Engineer: The target is a thioesterase from Acuticoccus: MRPPPSRLSDYPLSETFTTRWADNDIYGHINNAAYYGFIDTAVNRFMIARAGIDIHSGPVIALVVETGCRYHAPLSFPQDVVVALKVARIGNSSVTWHAGLFEAPTEEGATAAAEAHFTHVLVDRDTRRPAAWPDRMRDALASAMA

The starting minibinder is: QDSLEDVYRYAQFIRARHAAGELPEGTVLSRTFDLGDGIALTVTAEVDDGMLTIRFVYRPTDPNVDDFDYDD

Predicted complex (target, then binder):
Amino acid sequence: MRPPPSRLSDYPLSETFTTRWADNDIYGHINNAAYYGFIDTAVNRFMIARAGIDIHSGPVIALVVETGCRYHAPLSFPQDVVVALKVARIGNSSVTWHAGLFEAPTEEGATAAAEAHFTHVLVDRDTRRPAAWPDRMRDALASAMA
Amino acid sequence: QDSLEDVYRYAQFIRARHAAGELPEGTVLSRTFDLGDGIALTVTAEVDDGMLTIRFVYRPTDPNVDDFDYDD
Repeated sequence: MRPPPSRLSDYPLSETFTTRWADNDIYGHINNAAYYGFIDTAVNRFMIARAGIDIHSGPVIALVVETGCRYHAPLSFPQDVVVALKVARIGNSSVTWHAGLFEAPTEEGATAAAEAHFTHVLVDRDTRRPAAWPDRMRDALASAMA
Repeated sequence: QDSLEDVYRYAQFIRARHAAGELPEGTVLSRTFDLGDGIALTVTAEVDDGMLTIRFVYRPTDPNVDDFDYDD
């Protein structure tokens, strides 16, 4: 028996993305690259604005090491997409985000059309070796846990 | 050397096959792409309890280079 899809209310963060005609594949559904792009953007916006990663010259950078997506129902242009995010796990040098994708407009009880995870590893910019989360960054990630 | 477009096209094709009922329960598909710059990307698709999951795992291509070690 598979777990039910998550609900919008399961996520402390969300952001609405406008879709485009080009986001649909030939089957009439928003393609994987668009899903990845929406989630990647939402995660990185949080990392820059809330966790304080300096993408231009900071000593550490976050690299994606794994993503995955479970598909419950399709989404399609011209509907916009809500990307809902939570931090599921914080490791010494890693973070795993869970995302739910919802048709916009949406409501707290809506169930996800797709559920994804993104795992990032914080690394030293120069050596690319894993680096521990500085306290400030770890605290920001913890604030988005659910 | 492969491109991210090749990766996304492969994933899109798998989603389409699943939607068409062409991927039976228990299907596991895996394909590794060489993205250049010392990075390989393995795409794995699995059908479990009717649900399709696609994962993308990034690893160094050189076996003598350490993996992204994030022992938690």

Analyst: All structures and binding changes described here are computational predictions, not experimental observations.

Engineer: The binder's loop residue F68 has no steady target contact. What is the expected outcome of F68Y?

Analyst: Probably unchanged binding. Tyrosine rests against target L63 and V65, apparently adding little. The starting design remains the parent sequence, which changes only when a round improves on it.

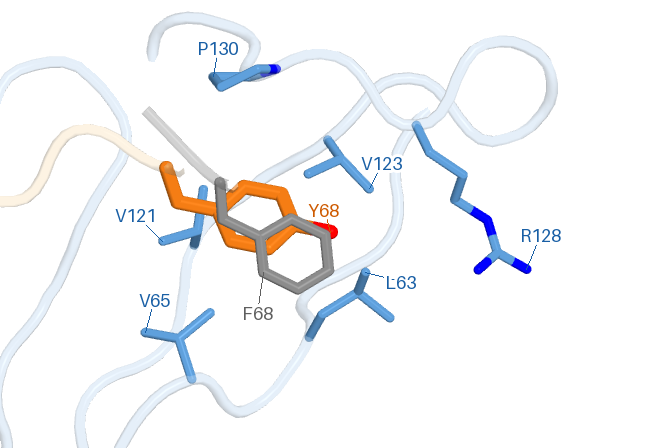
F68Y near target L63 and V65, with the old side chain gray, the new one orange and target residues blue. Each close-up shows one of several predicted models, with close polar atoms joined by dashes; some don't hold up in repeat predictions, and the text doesn't count them.

Engineer: Binder loop residue D49 contacts target M1 and R2, while R55, on strand 3, touches target G68 and forms a salt bridge with E66. With D49N and R55N together, which way would binding move?

Analyst: Probably nowhere. N49 keeps a backbone hydrogen bond to target R2, and N55 only grazes the target, suggesting the salt bridge is dispensable.

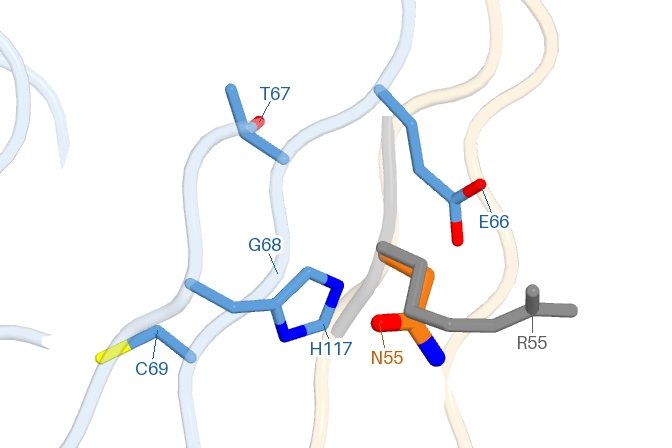
R55N beside target E66, T67 and G68.

Engineer: The binder's terminal D72 touches target G91 and hydrogen-bonds to N92 and S94. What does D72E do?

Analyst: Predicted binding holds steady. The longer side chain gives up those contacts, but binder D71 takes over at target G91 and N92, which may compensate.

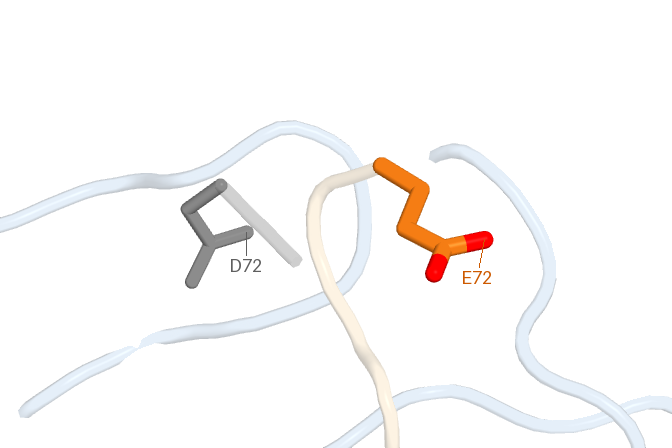
D72E, with the old binder laid onto the new pose.

Engineer: On binder strand 3, L52 pairs backbones with target Y71 and packs against it. Would you expect L52D to help?

Analyst: No, it should hinder engagement. No reliable bound arrangement emerges. A plausible reason is that aspartate puts charge at a hydrophobic contact and is poorly suited to strands.

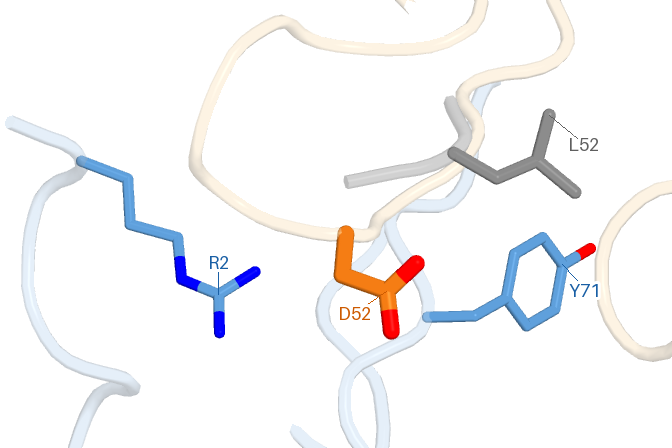
L52D laid onto the earlier design's pose, near target R2 and Y71.

Engineer: Q12, on binder helix 1, lies against target D25 and N31. How should Q12R compare with the parent sequence?

Analyst: Likely comparable. Arginine touches the same residues without forming a salt bridge to D25, so its charge seems to add little.

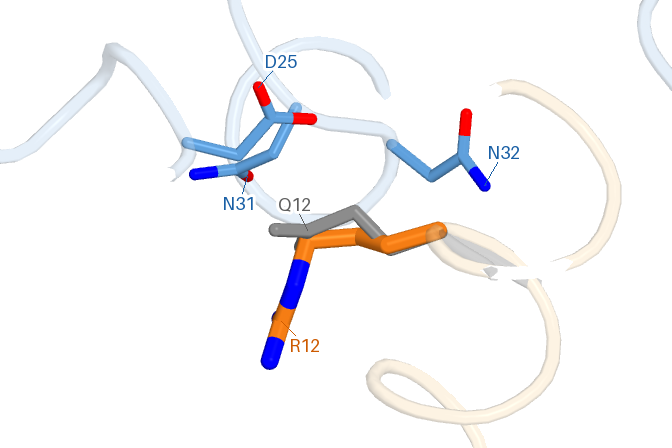
Q12R beside target D25, N31 and N32.

Engineer: On that helix, R15 hydrogen-bonds to target N32 and the I30 backbone, and packs against N32 and Y71. What is expected of R15M?

Analyst: Probably unchanged binding. Methionine loses the hydrogen bonds but keeps the packing, so a long side chain may matter more than charge.

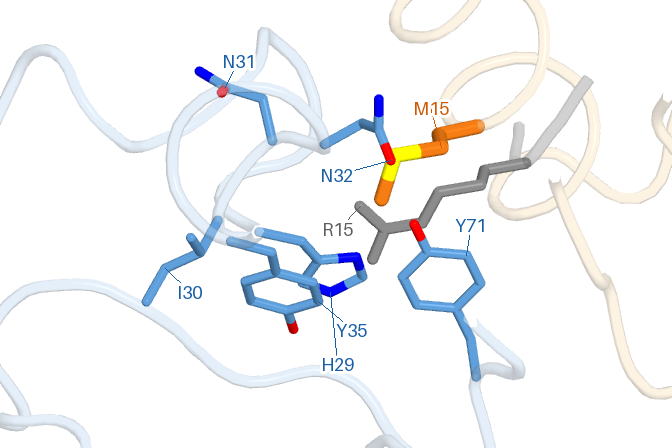
R15M among target I30, N32 and Y71.

Engineer: Binder loop residue D69 only brushes target S93 and P130. If the parent sequence acquires D69E, where does binding go?

Analyst: It most likely stays flat. Glutamate just skims P130, consistent with a conservative mutation at the interface's edge.

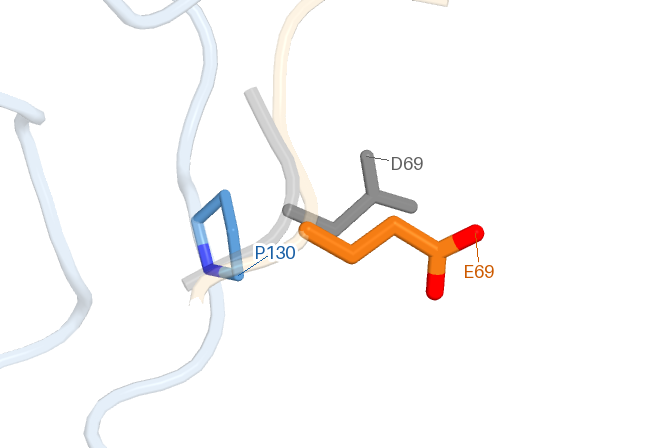
D69E near target P130.

Engineer: Y8, on binder helix 1, rests on target A33. What does Y8D do?

Analyst: It strengthens predicted binding and enters the parent sequence. Aspartate still touches A33 and adds hydrogen bonds to the target backbone at N32 and A33. A small carboxylate probably suits the exposed amides where that target helix begins.

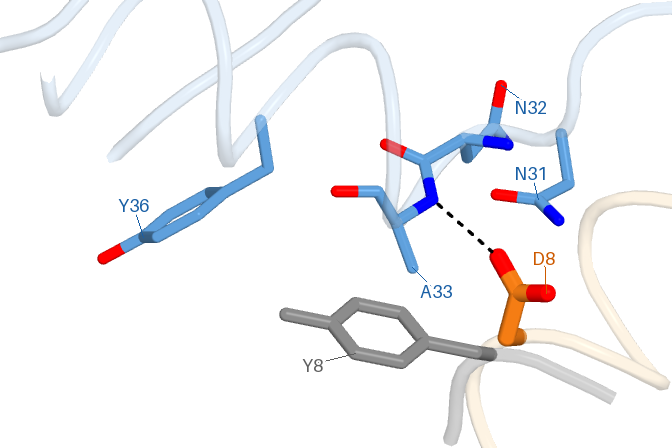
Y8D beside target N31, N32 and A33.

Engineer: Binder loop residue D66 initially formed a salt bridge with target R129, but now has no steady contact. Would you expect D66T to help?

Analyst: Yes, it should, and it carries forward. Threonine has no steady contact either, but binder D67 reaches target R128, and binder D72 gains a salt bridge with target R89. The benefit may be indirect, through a repositioned tail.

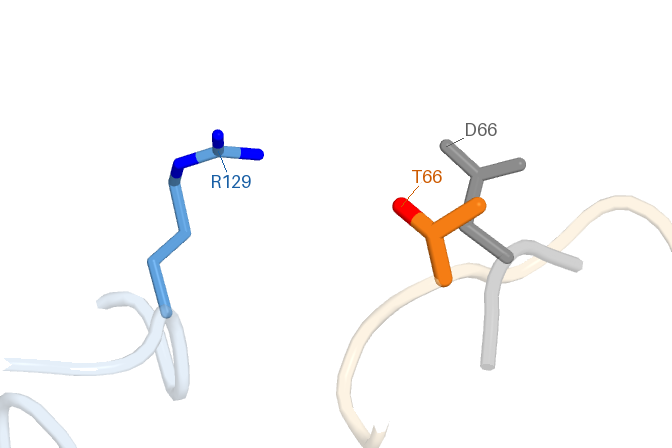
D66T near target R129.

Engineer: Binder Q12 now hydrogen-bonds to target D25 and the N32 backbone while touching N31. Binder G50, in a loop, grazes target R2. Report the expected outcome of Q12W with G50D.

Analyst: Likely impaired relative to the parent sequence. Tryptophan lies against target D25, I26 and Y27 without those hydrogen bonds, and D50 still hardly reaches R2. Lost polar contacts or lost glycine flexibility could be responsible; this round cannot separate them.

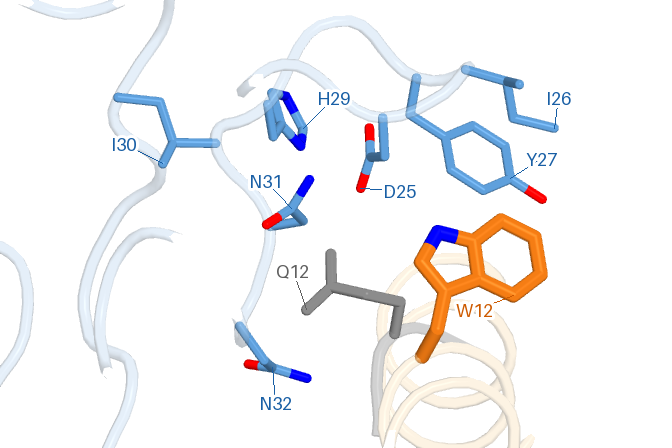
Q12W beside target D25, I26, Y27 and N32.

Engineer: F56, on binder strand 3, pairs backbones with target T67. What outcome is expected for F56H?

Analyst: Probably diminished binding. The pairing survives while contacts shift in the binder's tail, so the local contacts do not explain the decline.

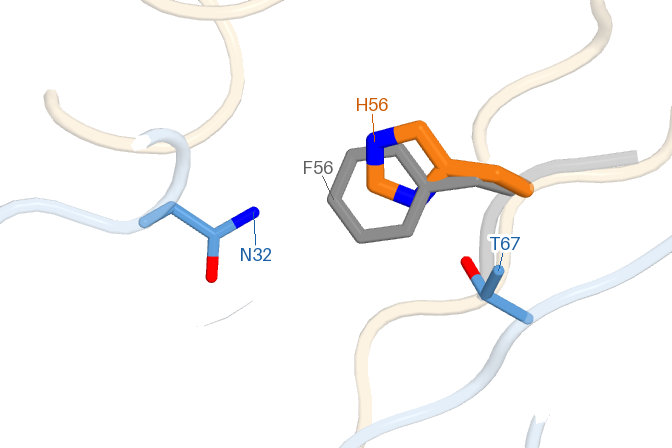
F56H near target N32 and T67.

Engineer: A16, on binder helix 1, touches target Y27. Which direction would binding move with A16I?

Analyst: Upward, most likely, so it is kept. Isoleucine reaches both target I26 and Y27, and binder A19 and A20 also settle against Y27. The larger hydrophobic side chain seems to cover this target loop better.

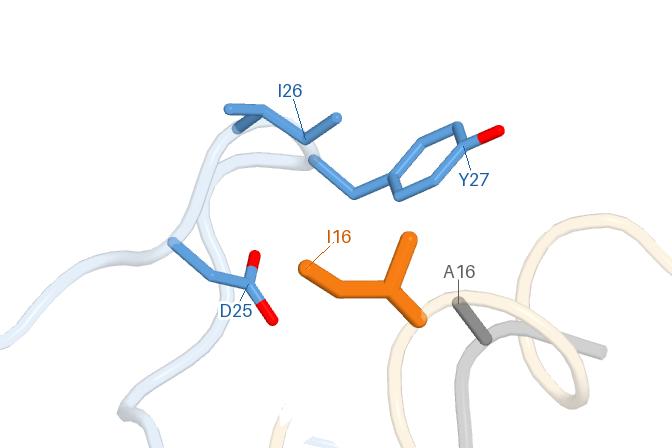
A16I beside target D25, I26 and Y27.

Engineer: Binder loop residue D67 now only brushes target R128 and P130. What does D67I do?

Analyst: It strengthens modelled binding and joins the parent sequence. Isoleucine meets target L63 and pairs backbones with R128, while binder T66 gains contacts with target R128 and R129. Nonpolar packing may help seat the tail.

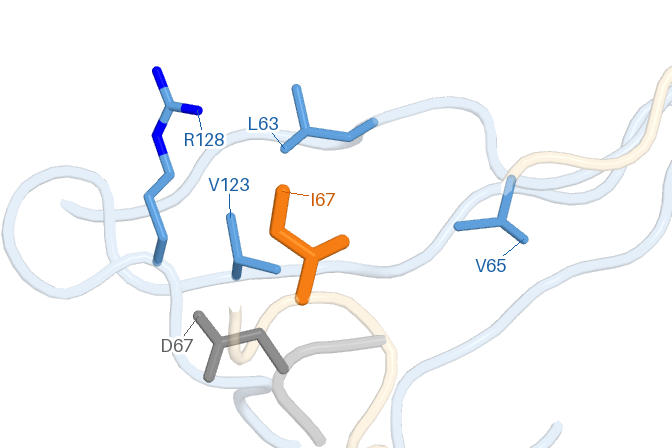
D67I among target L63, V65, V123 and R128.

Engineer: On binder strand 3, M51 touches target R2, R70 and H72, and F56 pairs with target T67. Would you expect M51A with F56Q to help?

Analyst: Yes, the pair should help, and both carry forward. Q56 keeps the pairing and touches target Y36. A51 retains only target R70, which gains hydrogen bonds from binder D48 and T53. Alanine may make room for these, though this round alone cannot credit either mutation.

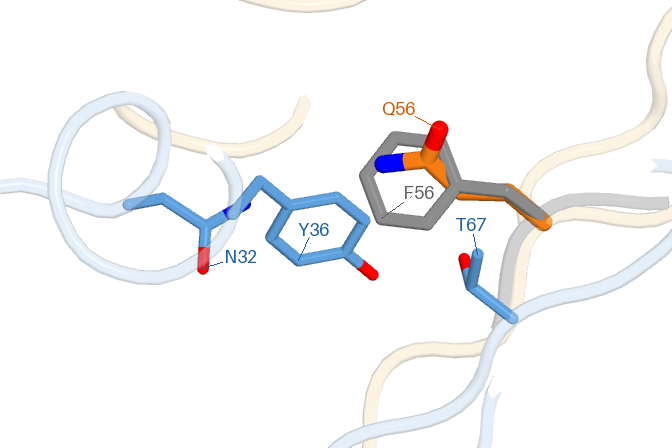
F56Q near target N32, Y36 and T67.

Engineer: Binder Q56 now contacts target Y36 and T67. Report the expected outcome of Q56R.

Analyst: Likely comparable to the parent sequence. Arginine keeps both contacts and hydrogen-bonds to target N32, but binder R15 loses its packing there, perhaps offsetting the gain.

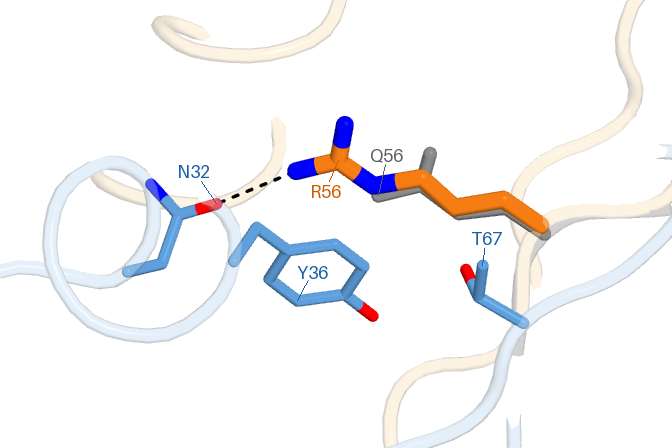
Q56R near target N32, Y36 and T67.

Engineer: Y58, on binder strand 3, lies against target V64 and V65 and pairs backbones with V65. What is expected of Y58H?

Analyst: Probably unchanged binding. Histidine loses V64 but keeps the V65 contacts and adds a hydrogen bond to that backbone. Binder I67 gains hydrophobic contacts while other tail contacts disappear, apparently an even trade.

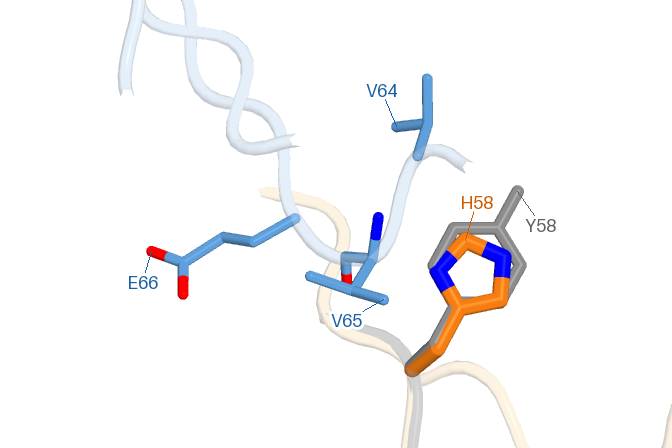
Y58H beside target V64, V65 and E66.

Engineer: Binder Q56 still contacts target Y36 and T67. If Q56F restores phenylalanine, which way would binding move?

Analyst: Probably nowhere, so Q56 stays. Phenylalanine makes both contacts too. Since the reversal keeps A51, the earlier joint gain probably comes mainly from M51A.

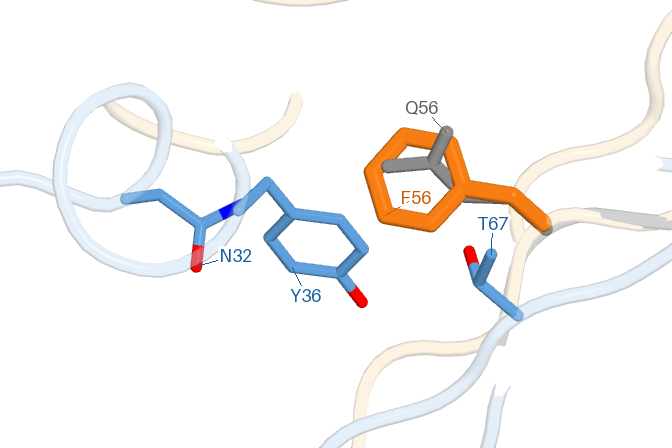
Q56F near target N32, Y36 and T67.

Engineer: Which design ranks best overall?

Analyst: The one with Y8D, A16I, M51A, F56Q, D66T and D67I, predicted to bind far better than the start: QDSLEDVDRYAQFIRIRHAAGELPEGTVLSRTFDLGDGIALTVTAEVDDGALTIRQVYRPTDPNVTIFDYDD

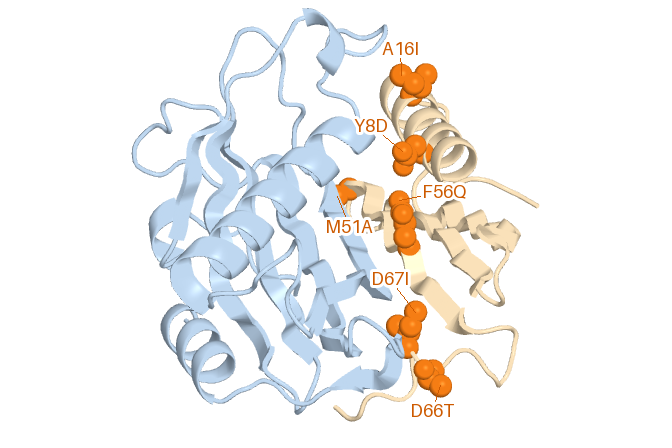
The final complex, with the target pale blue, the binder pale orange and side chains that differ from the start as orange spheres.

Engineer: What does this target want from a binder?

Analyst: The predictions favor a binder strand whose positions 52, 54, 56 and 58 pair backbones with target Y71, C69, T67 and V65. They favor hydrophobic leucine at 52 and, apparently, a small residue at 51. Position 56 accepts glutamine, arginine or phenylalanine, and 58 accepts tyrosine or histidine.

On the binder helix, they favor isoleucine at 16 against target I26 and Y27, a long side chain at 15 and a polar one at 12. Aspartate is preferred to tyrosine at 8, although its contacts fade in later designs. In the tail, they favor threonine at 66 and hydrophobic isoleucine at 67, beside target L63.

They argue against aspartate at binder position 52 and the combination of Q12W with G50D. Histidine at 56 is also disfavored, at least with methionine at 51.